Client: Which surface of the target does this nanobody cover? The target is an unannotated protein from an Actinomycetes bacterium, possibly just one domain of it.

Target: MLEKHYAPNCQVELVDSSQQALQRFDEISDQGLTAEIIDFQDDLEMYAKQLYARLRQADERKIHTVLAVMPSKGGLGDAIRDRLIKAAASN

Starting nanobody: EVQLVESGGGLVQPGGSLRLSCTASGMDFGYQKTGWYRQAPGNQRELAATINSGGETKYADSVKGRFTISRDKNTVYLQMNSLKPEDTAVYYCHLRGRESPNYLASYWGQGTQVTVSS

A model of the two together, with the target as the first chain:
């Protein structure tokens, strides 16, 4: 069965702000684990284009946790939020 | 692509000193949070020392007064004095690397072994 959306092996943790993302990044790093932040909340077209490629790259790099900053609701933001919620639930 | 390479580890007597270096390619240490973490056999990797974008340093209580972190544009250093057997570990360089306004990632080196033994 071909996946329409990539289901990552890494943990995807959703955060509400860039500040929350940085705090969580540092907490994860202090435990000796790897993290990445994906924050395209100000460029939703790029978010849509880059999300799955970044998740695949994180899996290739064996990243423990991807911290994804949630975009605001409305328009393309709703679709991106749906994709992020599904990615986080797949773990 | 960002790569971190550690050097300076080795075998040293208790009370001795070592200086670790970590050189970055593909990104500068200058305004990035970076640091040294260590992992002894059977333990989780733990913070030893960090230096943030503003130059503020943080040390684990077990190394305060004995270890000093510093950096220049392309290299971060850990000066380790008064070494003890419990400092024996693999030491890893870590960089909180901002690649763009939209993407920030952890980079870890491969580690350098420090062994403190008589």
């Amino acid at each position: 069965m071909l996946e329409k959306h990539y289901a990552p092996n890494c943990q995807v943790e959703l955060v509400d702000s860039s500040q929350q993302a940085l705090q969580r990044f540092d907490e994860i790093s202090d435990q000796g684990l790897t993290a990445e932040i994906i924050d395209f909340q100000d460029d939703l077209e790029m978010y849509a284009k880059q999300l799955y490629a970044r998740l695949r790259q994180a899996d290739e790099r064996k990243i423990h946790t991807v911290l994804a900053v949630m975009p605001s609701k409305g328009g393309l933001g709703d679709a991106i939020r749906d994709r992020l919620i599904k990615a986080a639930a797949s773990n | 692509e960002v790569q971190l390479v550690e050097s300076g580890g080795g075998l040293v007597q208790p009370g001795g000193s070592l200086r670790l270096s970590c050189t970055a390619s593909g990104m500068d240490f200058g305004y990035q949070k970076t640091g040294w973490y260590r992992q002894a056999p059977g333990n989780q990797r733990e913070l030893a020392a960090t230096i943030n974008s503003g130059g503020e340093t943080k040390y684990a209580d077990s190394v305060k007064g004995r270890f000093t972190i510093s950096r220049d544009k392309n290299t971060v250093y850990l000066q380790m004095n008064s070494l003890k057997p419990e400092d024996t570990a693999v030491y890893y360089c870590h960089l909180r690397g901002r690649e763009s306004p939209n993407y920030l990632a952890s980079y870890w080196g491969q580690g350098t072994q420090v062994t403190v033994s008589s």

Consultant: It covers a helix bearing F25, D26, S29 and D30, the neighbouring strand from T34 to I38, and the loop after it. The target's R54 and R61 flank that strand. The binder's CDR3 runs alongside the strand, while CDR1 and framework residues face the helix and the turn beyond. Numbering is sequential along each chain, with no antibody scheme. All structures and binding effects here are computed, not measured.

Client: Let's call the best design so far the template. What does S106G, in the binder's CDR3, do to it?

Consultant: The variant underperforms badly in silico. S106 rests against the target's T34 and hydrogen-bonds to the backbone of A35. With glycine, the model finds no reliable placement for the binder. Glycine's flexibility may loosen the pairing with the strand.

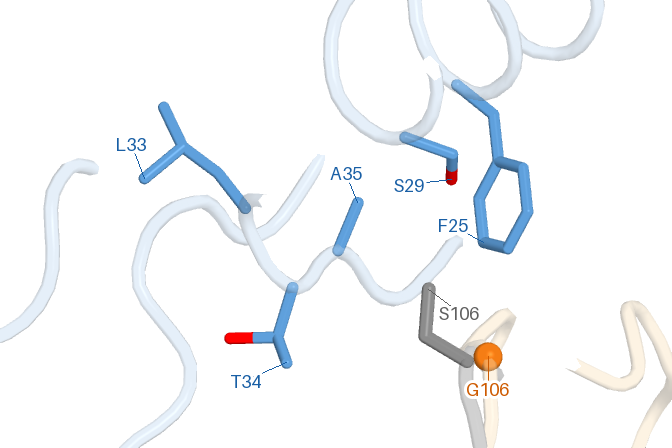
S106G laid onto the template's pose near target S29, T34 and A35, with the old side chain gray, the new one orange and target residues blue. Throughout, dashed lines are the polar contacts of just the one model drawn; the text follows the consensus of the predictions, so the two can differ.

Client: And S106Y?

Consultant: It is far less likely to bind, by the model, and its pose is also uncertain. Tyrosine keeps a hydroxyl but puts it on a large ring, probably too bulky where the backbones run so close.

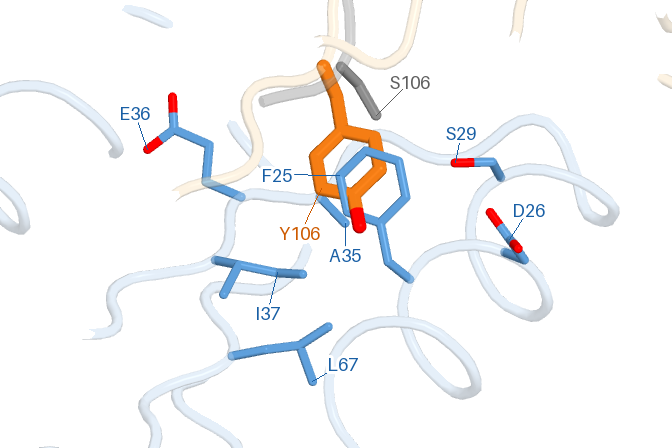
S106Y laid onto the template's pose, near target F25, S29, A35 and I37.

Client: What about N102H, earlier in CDR3?

Consultant: That outperforms the template in silico. N102 pairs its backbone with the target's D39, hydrogen-bonds to that backbone through its side chain, and touches F40. Histidine gives up the side-chain bond but keeps the pairing, lies against both D39 and F40, and hydrogen-bonds to D42. A flat, polar ring seems to suit this aromatic and acidic loop. N102H joins the template.

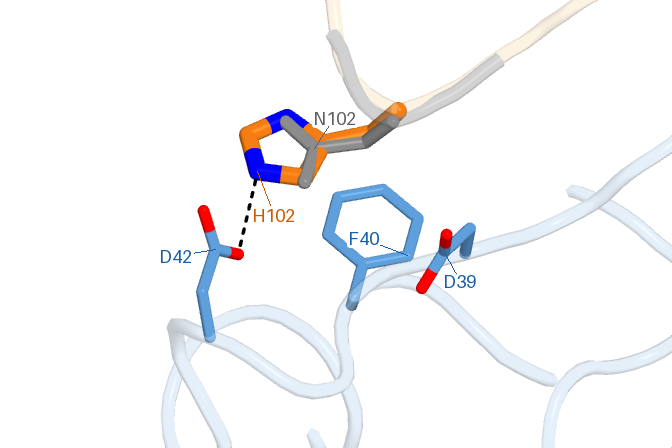
N102H beside target D39, F40 and D42.

Client: How does A105M fare?

Consultant: By the model, it is less likely to bind. The binder's A105 touches the target's E36, and methionine reaches R61 as well. The added contact brings no benefit, perhaps because a long, greasy chain is a poor neighbour for these charged residues.

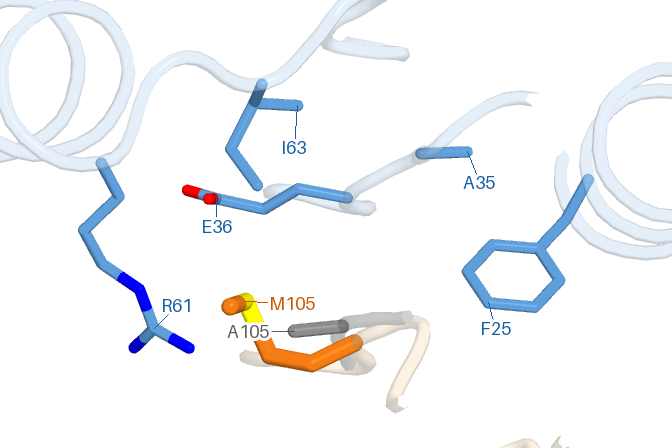
A105M near target E36 and R61.

Client: And R98I, also in CDR3?

Consultant: It underperforms by a wide margin in silico. R98 only grazes the target's L22, yet with isoleucine the complex has no dependable pose. That faint contact doesn't explain the drop. Arginine may support the loop's shape or complement the acidic surface.

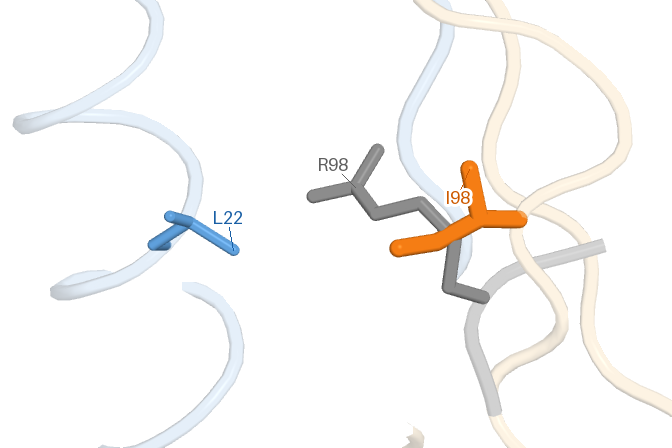
R98I near target L22.

Client: What happens with R96K?

Consultant: The model rates it much less likely to bind. Like the binder's arginine, lysine touches the target's F25 and forms a salt bridge with D26, although binder S106 loses contact with T34. So little changes that the cause is unclear. Arginine's broad, flat tip may fit here in a way that charge alone cannot replace.

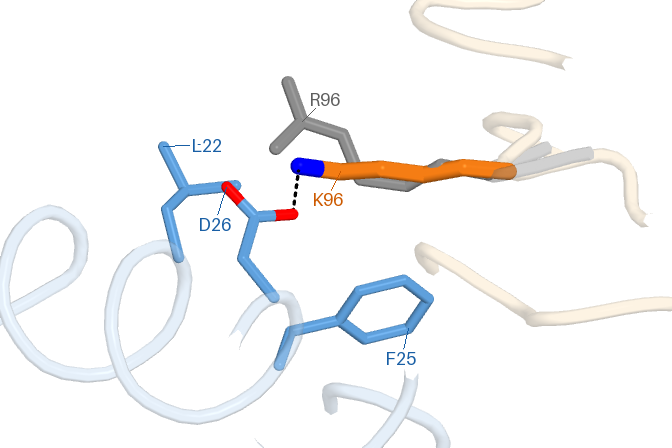
R96K beside target L22, F25 and D26.

Client: Back at position 105, what about A105D?

Consultant: In silico it underperforms heavily, and the model cannot settle on a pose. Aspartate would put a negative charge where alanine touches the target's E36, so repulsion is plausible. Taken with methionine, this suggests a place for something small and neutral.

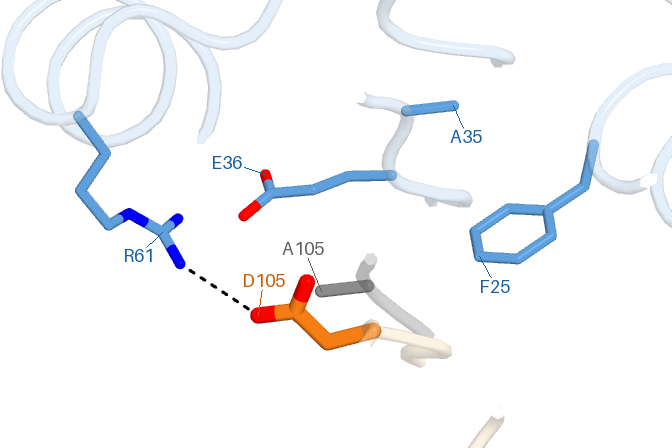
A105D near target E36 and R61.

Client: And its neighbour, with L104Q?

Consultant: That variant is less likely to bind, by the model. The binder's L104 nestles against the target's F25 and I37 and pairs with the I37 backbone. Glutamine retains the I37 contacts but loses F25. A polar amide probably suits this hydrophobic patch poorly.

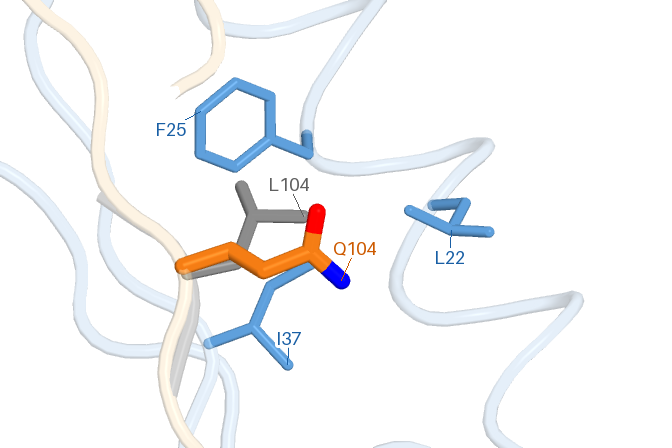
L104Q beside target L22, F25 and I37.

Client: What does Y103W do?

Consultant: It underperforms the template in silico. The binder's Y103 hydrogen-bonds to the target's E36 and R61 and lies against E36, I38 and R54. Tryptophan still touches E36 and R54, but the hydrogen bonds and the I38 contact go. The larger ring appears to offer nothing in exchange.

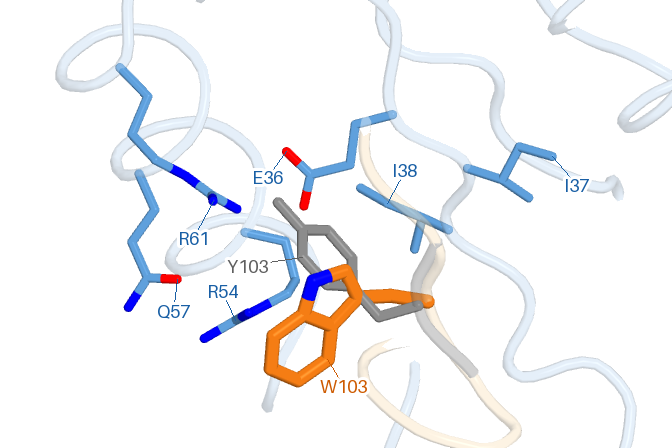
Y103W among target E36, I38, R54 and R61.

Client: Over in CDR1, how does K33L do?

Consultant: Binding becomes far less likely, by the model. The binder's K33 forms a salt bridge with the target's D26, whereas uncharged leucine only brushes it. This suggests that D26 needs a positive partner here even with binder R96 nearby.

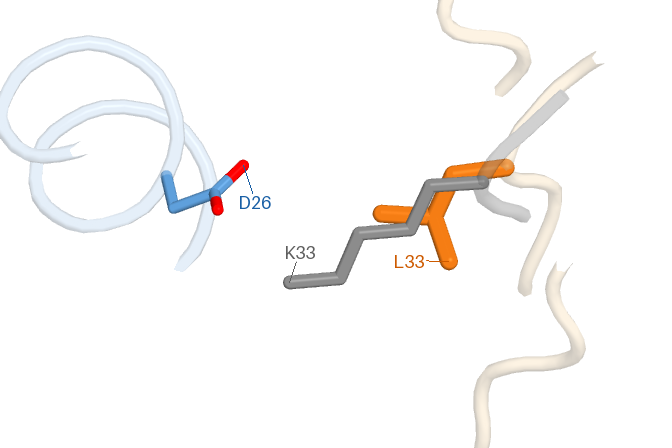
K33L beside target D26.

Client: What about S106Y again, now that the template carries H102?

Consultant: It still underperforms severely in silico. In this template, serine hydrogen-bonds to the target's S29 besides contacting T34 and A35. Tyrosine again leaves the pose unresolved, consistent with a lack of room that H102 does not offset.

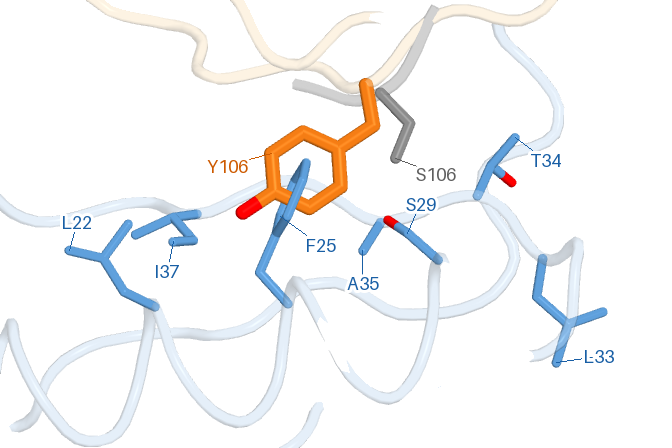
S106Y laid onto the H102 template's pose, near target F25, S29, T34 and A35.

Client: And R96V?

Consultant: By the model, it is much less likely to bind. Valine keeps contact with the target's F25 but cannot make the D26 salt bridge, and the binder shifts. In its framework, Y37 leaves the target's D30 for T34, and R45 loses the target's G32. Since lysine also fails, arginine's shape as well as its charge may help hold the binder in position.

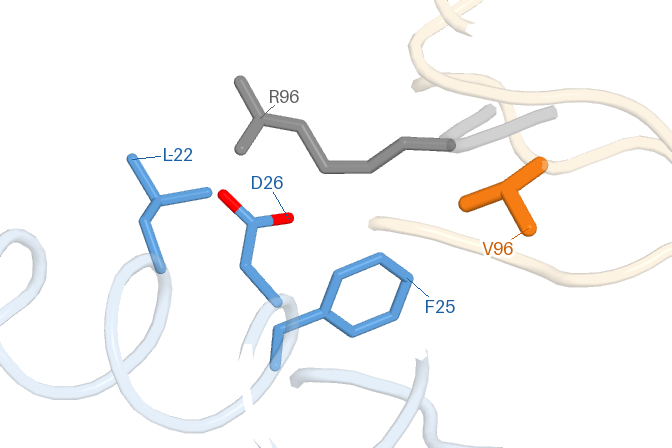
R96V beside target L22, F25 and D26.

Client: What comes of L104V?

Consultant: In silico, it outperforms the template. Valine preserves leucine's contacts with the target's F25 and I37, including the backbone pairing. Elsewhere, binder R96 settles against D26 and binder Y103 loses I38. Valine stays hydrophobic, unlike glutamine, and its branching favors strand geometry, which may explain the gain. L104V is carried forward with N102H.

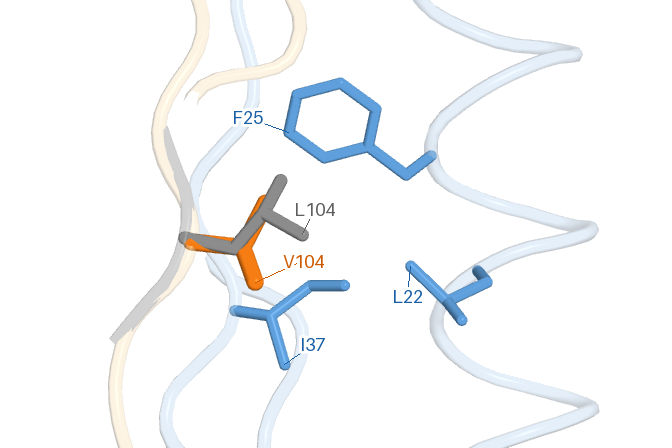
L104V beside target L22, F25 and I37.

Client: How about P101K, in CDR3?

Consultant: It is about as likely to bind as the template, by the model. Proline skims the target's D39, while lysine forms a salt bridge with D42. An exposed ion pair may add little, or losing proline's stiffness may cancel it. The template keeps P101.

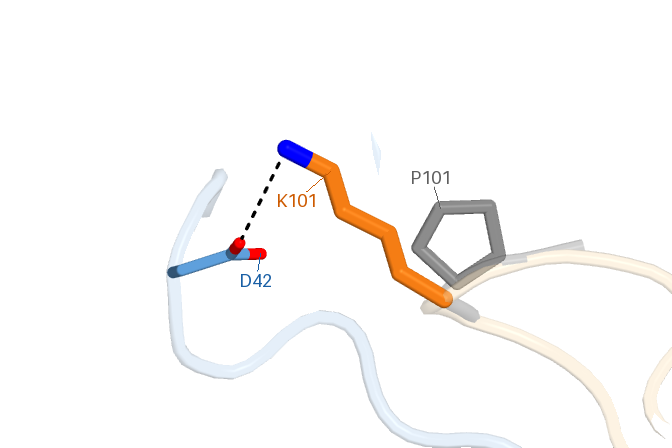
P101K beside target D42.

Client: And Y103L?

Consultant: It performs on a par with the template in silico. Leucine trades tyrosine's hydrogen bonds to the target's E36 and R61 for contact with I38 and F40, and still touches R54. Binder R96 sits less snugly against D26. Hydrophobic contact can apparently stand in for those bonds, an exchange tryptophan doesn't achieve. Y103 stays.

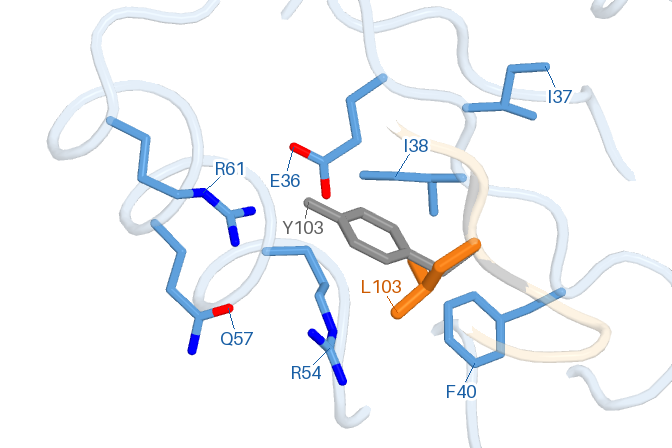
Y103L among target E36, I38, F40, R54 and R61.

Client: What does S106P do?

Consultant: The model finds it roughly as likely to bind. Proline gives up the hydrogen bonds to the target's A35 and the T34 contact, and fits against F25, A35 and I63. Binder W108 loses the target's G32. Those hydrogen bonds therefore look replaceable, and proline may compensate by being compact and rigid, unlike tyrosine or glycine. The template retains serine.

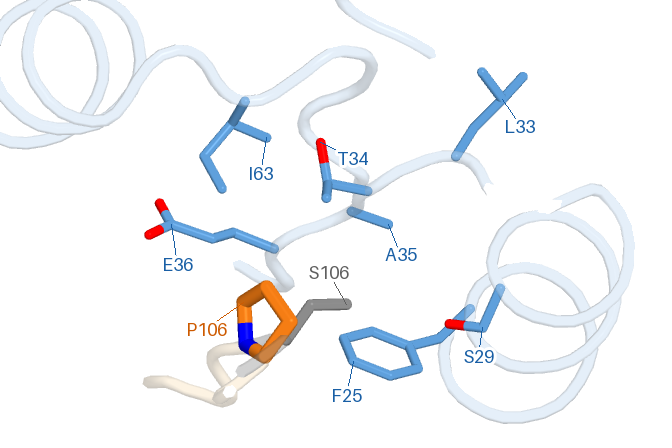
S106P near target F25, T34, A35 and I63.

Client: And G30T, in the binder's CDR1?

Consultant: This variant outperforms the template in silico. Neither glycine nor threonine makes lasting contact with the target, so the interface doesn't explain it. Threonine might restrain CDR1, but that is conjecture. G30T enters the template.

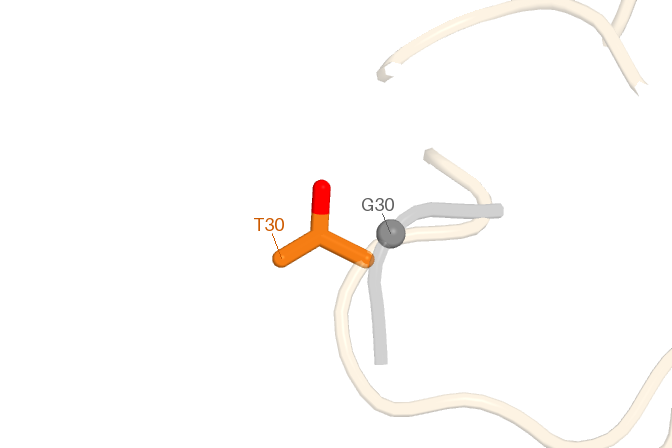
G30T, with no target residue close enough to be drawn.

Client: Which design is best overall?

Consultant: The one carrying G30T/N102H/L104V. By the model, it is far more likely to bind than the starting nanobody, and its interface is confidently predicted.

Final nanobody: EVQLVESGGGLVQPGGSLRLSCTASGMDFTYQKTGWYRQAPGNQRELAATINSGGETKYADSVKGRFTISRDKNTVYLQMNSLKPEDTAVYYCHLRGRESPHYVASYWGQGTQVTVSS

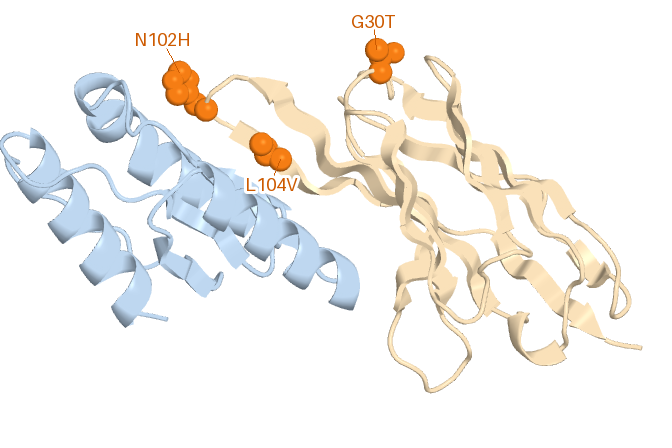
The whole final complex, with the target pale blue, the binder pale orange and the side chains that differ from the start as orange spheres.

Client: So what does this target want from a binder?

Consultant: The predictions favor a CDR3 that pairs along the target's backbone at A35, I37 and D39. On the binder, they prefer a compact hydrophobe at 104, valine being the best tried, against target F25 and I37. They also prefer histidine at 102 beside target F40, though its bond to D42 is absent from the final model. Binder position 103 accepts tyrosine or leucine, 105 favors alanine, and 106 accepts serine or proline.

On the helix, the predictions favor binder K33 and R96 as partners for target D26. Binder Y37, R45, H94 and W108 cover target S29, D30 and G32, but remain untested. Binder R98 and T30 are favored despite little or no contact.

The predictions argue against replacing the binder's K33, R96 or R98, even with lysine at 96. They also disfavor tryptophan at 103, a polar side chain at 104, bulk or negative charge at 105, and glycine or a large ring at 106.